Q: A methionine sits in a loop between two helical stretches of this target, a phage tail assembly protein from Rhodobacterales. How does a 93-residue minibinder fit around it?

The target sequence is: MTRLIQPIHRGETVIAEVAVRKPDTGAMRGLKLTDVLQMDVNSMVRLLPRVTEPALMPSEVEALELPDLLALSSEVVGFFMTAEQIRQERATLQ

The starting binder is: SEEKLKKILKLLEAIEELVDLKERFMKIMIKFVREEIEEVFEEEEEEDEEERREKIIRVIRSYLPSMIANLINMAEWKKKLEKQIEEVLEEED

Computed backbone of the complex, before any changes:
């Protein structure tokens, strides 16, 4: 669970904590791993809604404070920061 | 102010997290380079010294673009975070 510096308001609902799960191949559809590893903002706006609980809207990801965006993006990227994952992805990128 | 300090501390945590992530990527790239070079030394008996040297050069060249891109990306994020720190420092208490 990642606690947001700036909670997200959905009317009366307040989202202060967000869980990030490991992306599967479906969540990565239409995205490049190299962009994800670089925490490309447009890629995070598309990916974070697919891997957050509660699921964030793209507009909510765009509105995140920079430390919150970095925290969530870093959790996502961390799932790929193993030698096995990068070796597999590097083979497909070549 | 307390809110200003909290913002600064969170931005510093973000910088620490950024550096850690980019460092982990670099370590993985270096691990791959090392492993592939070790494989070159294990393949021989039929290879001469010049063939081995050429293989090592190709290994290094195959990883350089990823390592350079990692450093550039770190610099881009650092610049964003530094700009935000400056903005917070100029806020009224």
């Amino acid at each position: 669970m990642t606690r947001l510096i700036q909670p997200i308001h959905r009317g009366e609902t307040v989202i202060a904590e967000v869980a990030v799960r490991k992306p599967d191949t479906g969540a990565m559809r239409g995205l490049k791993l190299t962009d994800v590893l670089q925490m490309d903002v447009n890629s995070m706006v598309r990916l974070l809604p697919r891997v957050t609980e509660p699921a964030l809207m793209p507009s909510e990801v765009e509105a995140l404070e920079l430390p919150d965006l970095l925290a969530l993006s870093s959790e996502v990227v961390g799932f790929f920061m193993t030698a096995e994952q990068i070796r597999q992805e590097r083979a497909t990128l070549q | 102010s307390e809110e200003k300090l909290k913002k600064i501390l969170k931005l510093l945590e973000a910088i620490e997290e950024l550096v850690d992530l980019k460092e982990r990527f670099m370590k993985i790239m270096i691990k791959f380079v090392r492993e592939e070079i070790e494989e070159v030394f294990e393949e021989e008996e039929e290879e001469d010294e010049e063939e081995r040297r050429e293989k090592i050069i190709r290994v290094i060249r195959s990883y350089l673009p990823s390592m350079i891109a990692n450093l550039i990306n770190m610099a881009e994020w650092k610049k964003k975070l530094e700009k935000q720190i400056e903005e917070v420092l100029e806020e009224e208490d």

A: The structures are computed, and every effect on binding is a judgement drawn from a predicted interface, with nothing measured. That methionine is target Met81, and Leu21, Phe25 and Ile28 of the binder's first helix gather around it. This helix runs from target Ile5 and Pro67 to Ile86 and Arg87, while the second meets target Gln38, Leu66 and Arg90, among others. The starting binder is the baseline until a variant improves on it.

Q: What does Leu81Ala do in the binder's second helix?

A: The predicted effect is negative. Leu81 rests against target Leu66, and alanine probably cannot reach that nonpolar partner. The variant has no reliable pose to confirm this.

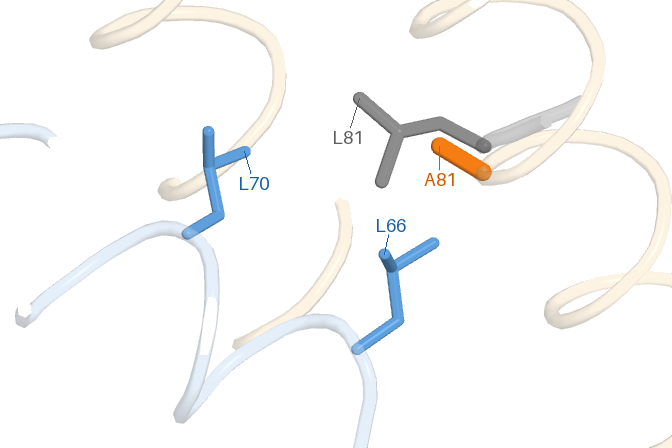
Leu81Ala beside target Leu66 and Leu70, with the old side chain in gray, the new one in orange and target residues in blue. Throughout, dashed lines are the polar contacts of just the one model drawn; the text counts only contacts that most of the models share.

Q: What about Ala14Val, in the first helix?

A: It is predicted to be harmful. Ala14 lies against target Pro67. The valine's placement is uncertain, but its branched side chain may be too bulky for so close an approach.

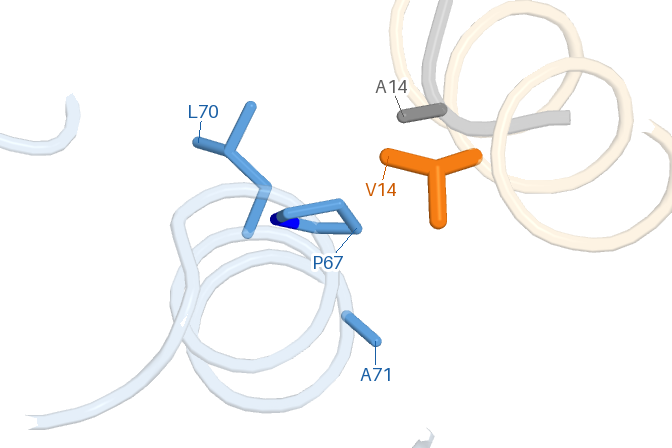
Ala14Val with target Pro67, Leu70 and Ala71.

Q: How does Glu35Tyr fare?

A: Its predicted effect is negative. Glu35, far along the first helix, forms a salt bridge with target Arg87, which a neutral tyrosine cannot do. That loss may matter, though the new contacts are uncertain.

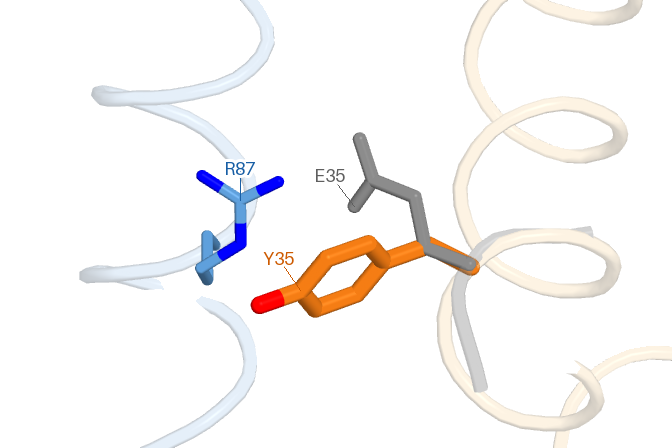
Glu35Tyr laid onto the baseline's pose, near target Arg87.

Q: And Glu35Pro?

A: This change is predicted to be very harmful. No dependable pose emerges, but proline also removes the charge facing target Arg87, and it lacks the backbone hydrogen that a helix uses for bonding. A distorted helix could explain the larger penalty.

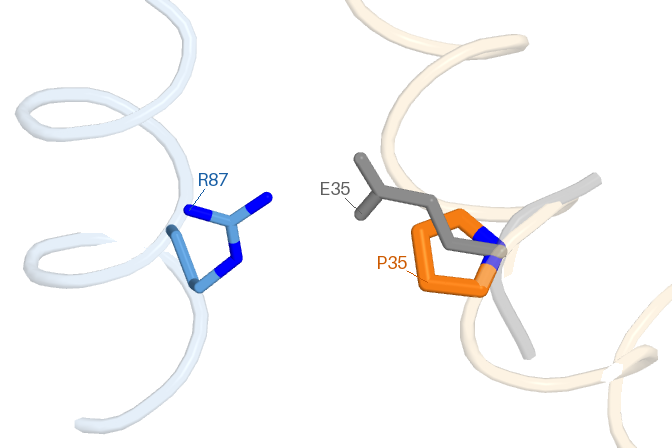
Glu35Pro laid onto the baseline's pose, near target Arg87.

Q: What happens with Phe32Leu?

A: The predicted effect is strongly positive, and this variant becomes the baseline. Leucine meets the same target residues as phenylalanine does: Ala83, Ile86 and Arg87. The contacts alone therefore don't explain the gain, though a smaller, aliphatic side chain may let the first helix settle better against this target helix.

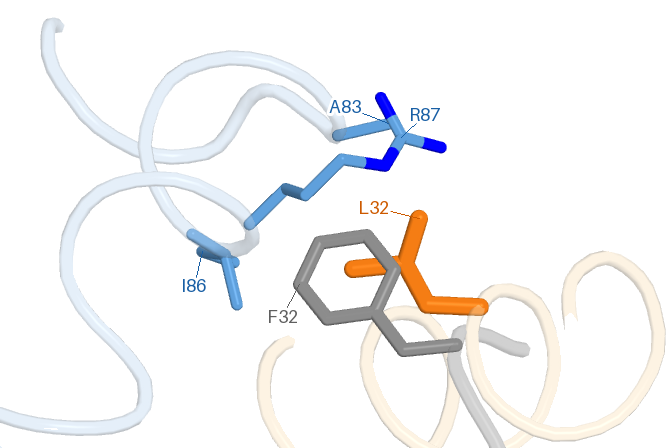
Phe32Leu with target Ala83, Ile86 and Arg87.

Q: With Leu32 in place, what does Phe25Lys do?

A: It is predicted to be very helpful, so the baseline now carries both changes. Phe25 touches target Leu37, Val77, Met81 and Ile86. Lysine keeps Met81 and Ile86 and adds a salt bridge to target Glu89. It seems suited to the edge of a nonpolar patch, where its carbon chain can pack while its charged tip reaches an acid. Elsewhere, binder Glu17 gains contact with target Ser74, and binder Ser62 gains a hydrogen bond to target Arg90.

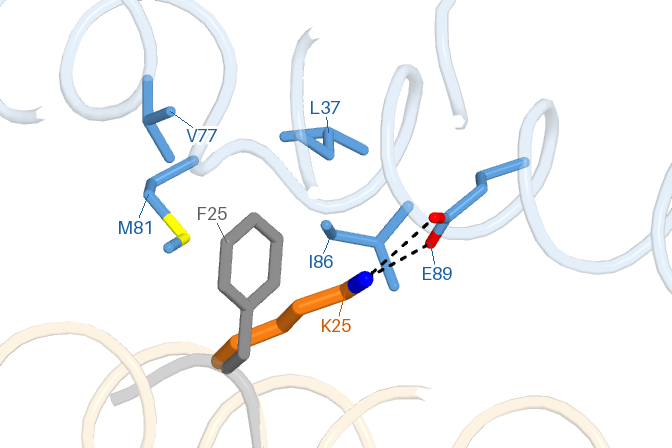
Phe25Lys with target Leu37, Val77, Met81, Ile86 and Glu89.

Q: What is predicted for Asn73Lys, in the second helix?

A: A negative effect. Asn73 lies against target Gln38 and hydrogen-bonds to its backbone. Lysine keeps the packing and forms a salt bridge with target Asp40, but gives up that bond. Binder Lys22 and Trp77 also lose their bonds to the backbone of target Leu37 and Gln38. New contacts, including a Trp77 bond to the backbone of target Met39, apparently fail to compensate.

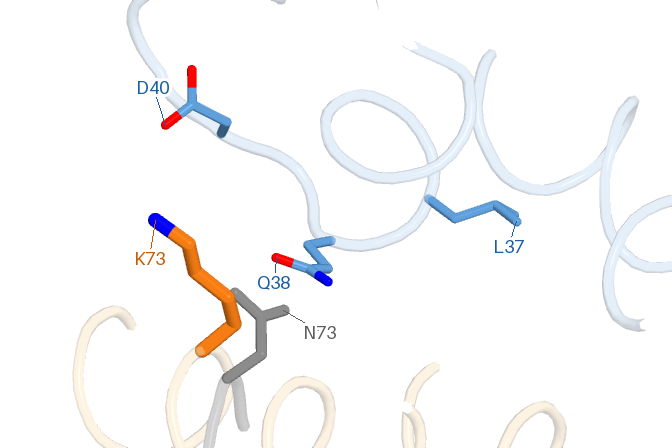
Asn73Lys with target Leu37, Gln38 and Asp40.

Q: How does Glu35Tyr behave on this baseline?

A: It is again predicted to be harmful. Here Glu35 only grazes target Arg87, and tyrosine finds no lasting partner, so a broken salt bridge cannot be the whole explanation. Binder Met29 picks up target Ile86, while the Glu17 contact and Lys22 hydrogen bond disappear.

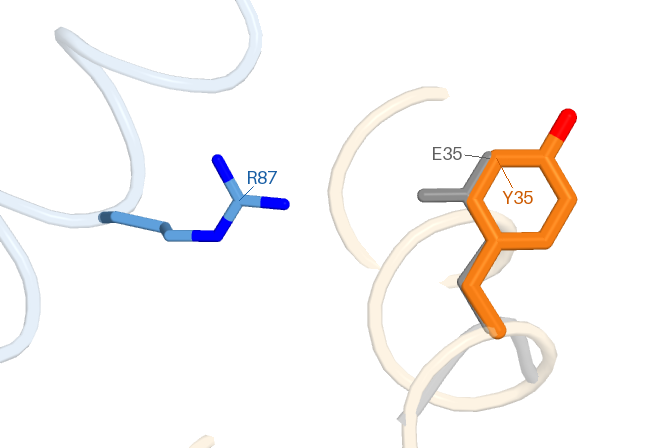
Glu35Tyr near target Arg87.

Q: And next door, Arg34Lys?

A: That is predicted to be harmless, with no real gain, so the baseline keeps Arg34. Neither side chain engages the target steadily, and the positive charge is preserved.

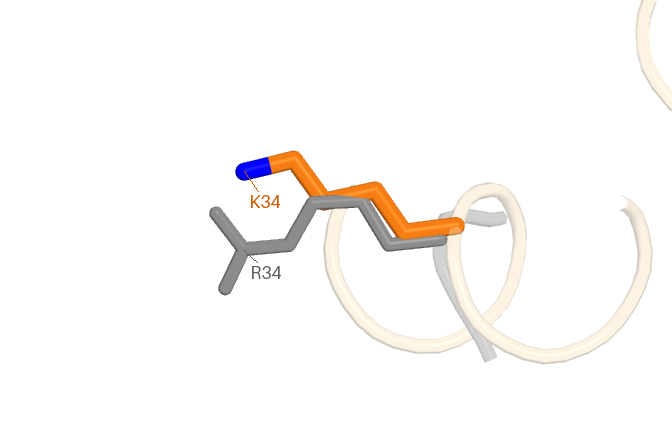
Arg34Lys, with no target residue close enough to be drawn.

Q: What comes of Arg24Leu?

A: The predicted effect is negative. Arg24, on the first helix, only brushes target Gly78 and Met81. Leucine settles against Met81, and binder Met29 gains target Ile86. However, binder Lys25 loses Ile86, and the Glu17 and Lys22 contacts go too. The local gain may come at the expense of the wider fit.

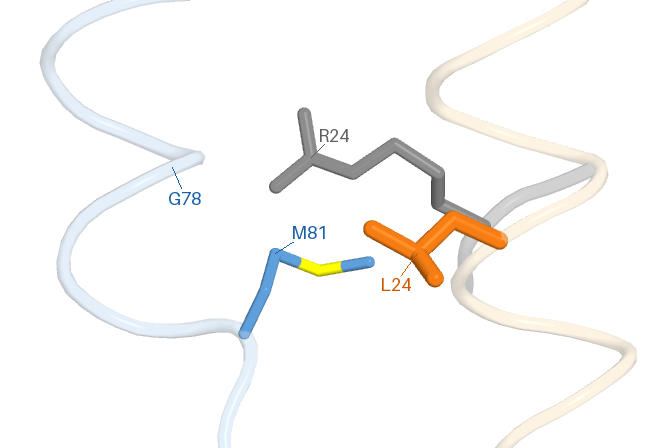
Arg24Leu with target Gly78 and Met81.

Q: What about Glu35Ala?

A: It is predicted to be harmful. The faint contact with target Arg87 vanishes, and among other shifts, binder Trp77 loses its hold on target Gln38 and Leu66. Every replacement tried here removes a negative charge, so attraction to the nearby target arginines may count even without a close pairing.

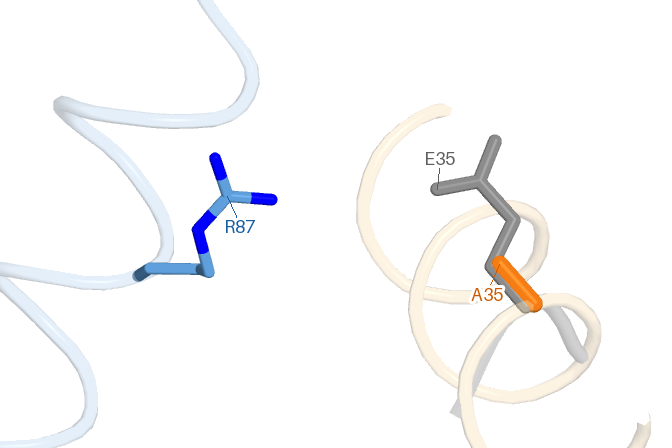
Glu35Ala near target Arg87.

Q: And Arg24Ala?

A: Here the predicted effect is strongly negative. Alanine makes no stable contact where arginine skims target Gly78 and Met81. Binder Leu21 also loses Met81, and the Glu17 and Lys22 contacts drop away. Since leucine costs less, side-chain length may help support the packing around Met81, with arginine's charge perhaps contributing too.

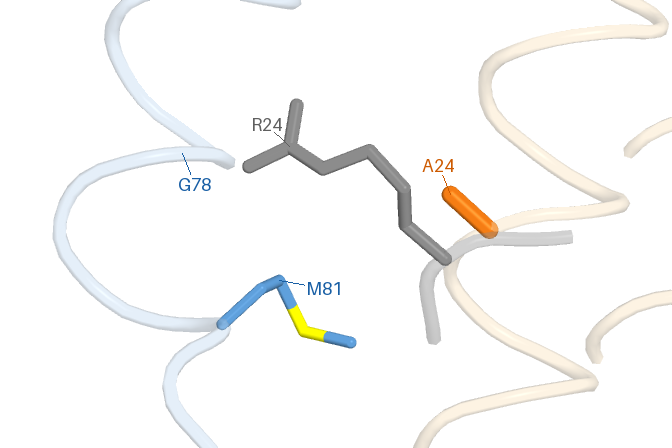
Arg24Ala with target Gly78 and Met81.

Q: How does Ala14Asn turn out?

A: It is predicted to be very harmful. Alanine's methyl group against target Pro67 gives way to a larger, polar amide, and the complex cannot be placed with confidence. Together with the valine result, this suggests a tight, nonpolar spot.

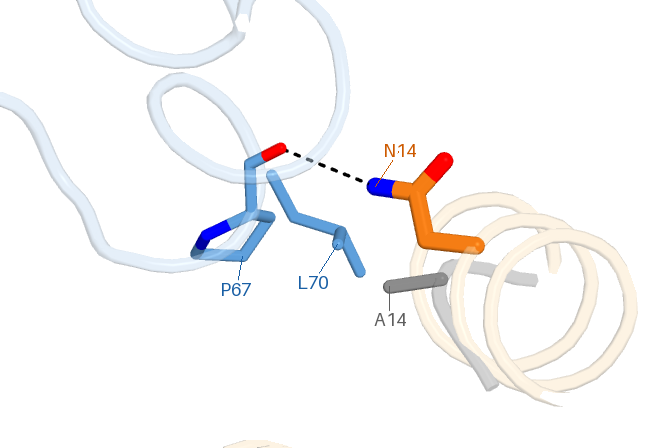
Ala14Asn with target Pro67 and Leu70.

Q: What does Tyr63Trp do in the second helix?

A: The predicted effect is about neutral, and Tyr63 stays. Tyrosine leans on target Arg90, while tryptophan reaches both Arg90 and Ile86. Either aromatic ring seems adequate beside the arginine, and the added contact brings no clear benefit.

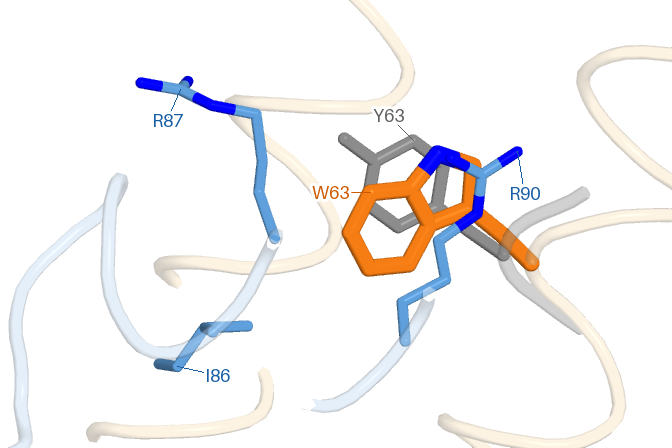
Tyr63Trp with target Ile86, Arg87 and Arg90.

Q: What about Leu21Trp?

A: A strongly negative effect is predicted. Leu21 nestles among target Met39, Ser74, Val77 and Met81. Tryptophan keeps Ser74 and Met81 and reaches Gly78, but loses Met39 and Val77, while binder Glu17 parts from Ser74. The broad ring probably cannot enter the hollow that leucine fills.

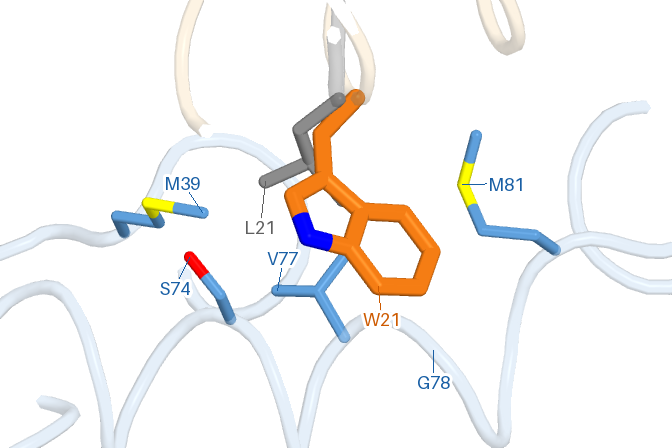
Leu21Trp with target Met39, Ser74, Val77, Gly78 and Met81.

Q: And Leu11Val, early in the first helix?

A: This change is predicted to be harmful. Leu11 sits against target Pro67, which the shorter valine hardly reaches. Binder Gln84 gains a hydrogen bond to target Glu65, but the Lys22 bond and the packing of Lys25 against target Ile86 are lost. Leucine's reach, and perhaps its greater preference for helices, seems useful here.

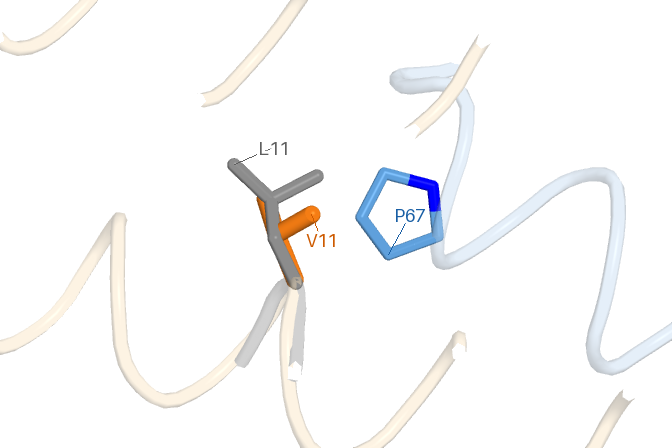
Leu11Val beside target Pro67.

Q: What happens with Leu18Phe?

A: It is predicted to be very harmful. Leu18 contacts target Leu70, whereas phenylalanine turns to target Met39. Its neighbours rearrange: binder Ala14 moves from target Pro67 to Leu70, and binder Leu21 loses both Met39 and Met81. The ring plausibly crowds Leu21 and shifts the first helix.

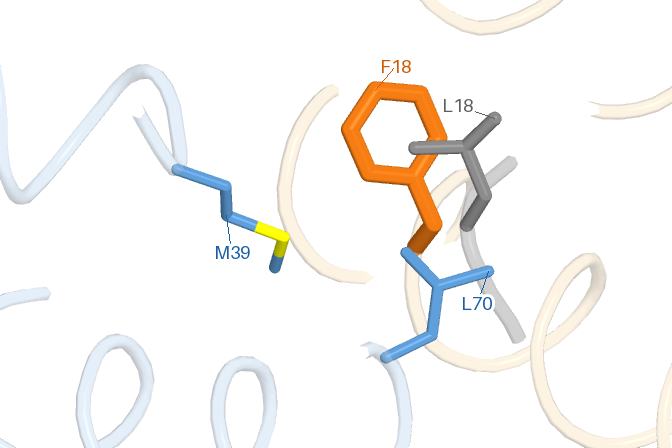
Leu18Phe with target Met39 and Leu70.

Q: Which design comes out best overall?

A: Phe25Lys/Phe32Leu, which has a confidently modelled interface and is predicted to bind far better than the starting binder.

Its sequence is: SEEKLKKILKLLEAIEELVDLKERKMKIMIKLVREEIEEVFEEEEEEDEEERREKIIRVIRSYLPSMIANLINMAEWKKKLEKQIEEVLEEED

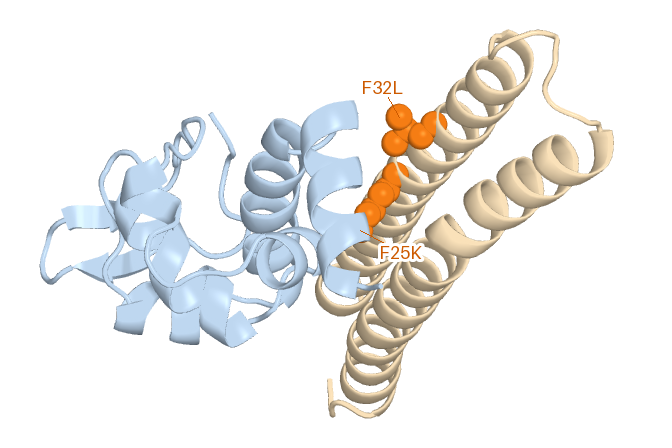
The whole final complex, with the target in pale blue, the binder in pale orange and the Phe25Lys/Phe32Leu side chains as orange spheres.

Q: So what does this target want from a binder?

A: The predictions favor a first helix with closely sized nonpolar side chains: Leu11 and a small Ala14 at target Pro67, Leu18 at target Leu70, and Leu21 between target Met39 and Met81. Further along, they prefer lysine to phenylalanine at binder position 25, where it combines packing with a salt bridge to target Glu89, and leucine to phenylalanine at 32, against target Ala83, Ile86 and Arg87.

On the second helix, they favor Asn73 bonding to the backbone of target Gln38 and Leu81 covering target Leu66, and they accept tyrosine or tryptophan at 63. Binder Ile28, Trp77 and Glu36, the last paired with target Arg90, also carry the modelled interface, though no variant tests them.

The predictions argue against extra bulk at binder positions 14, 18 and 21, shorter side chains at 11 and 81, and proline at 35. They also favor keeping Arg24 and Glu35, however slight their direct contacts look.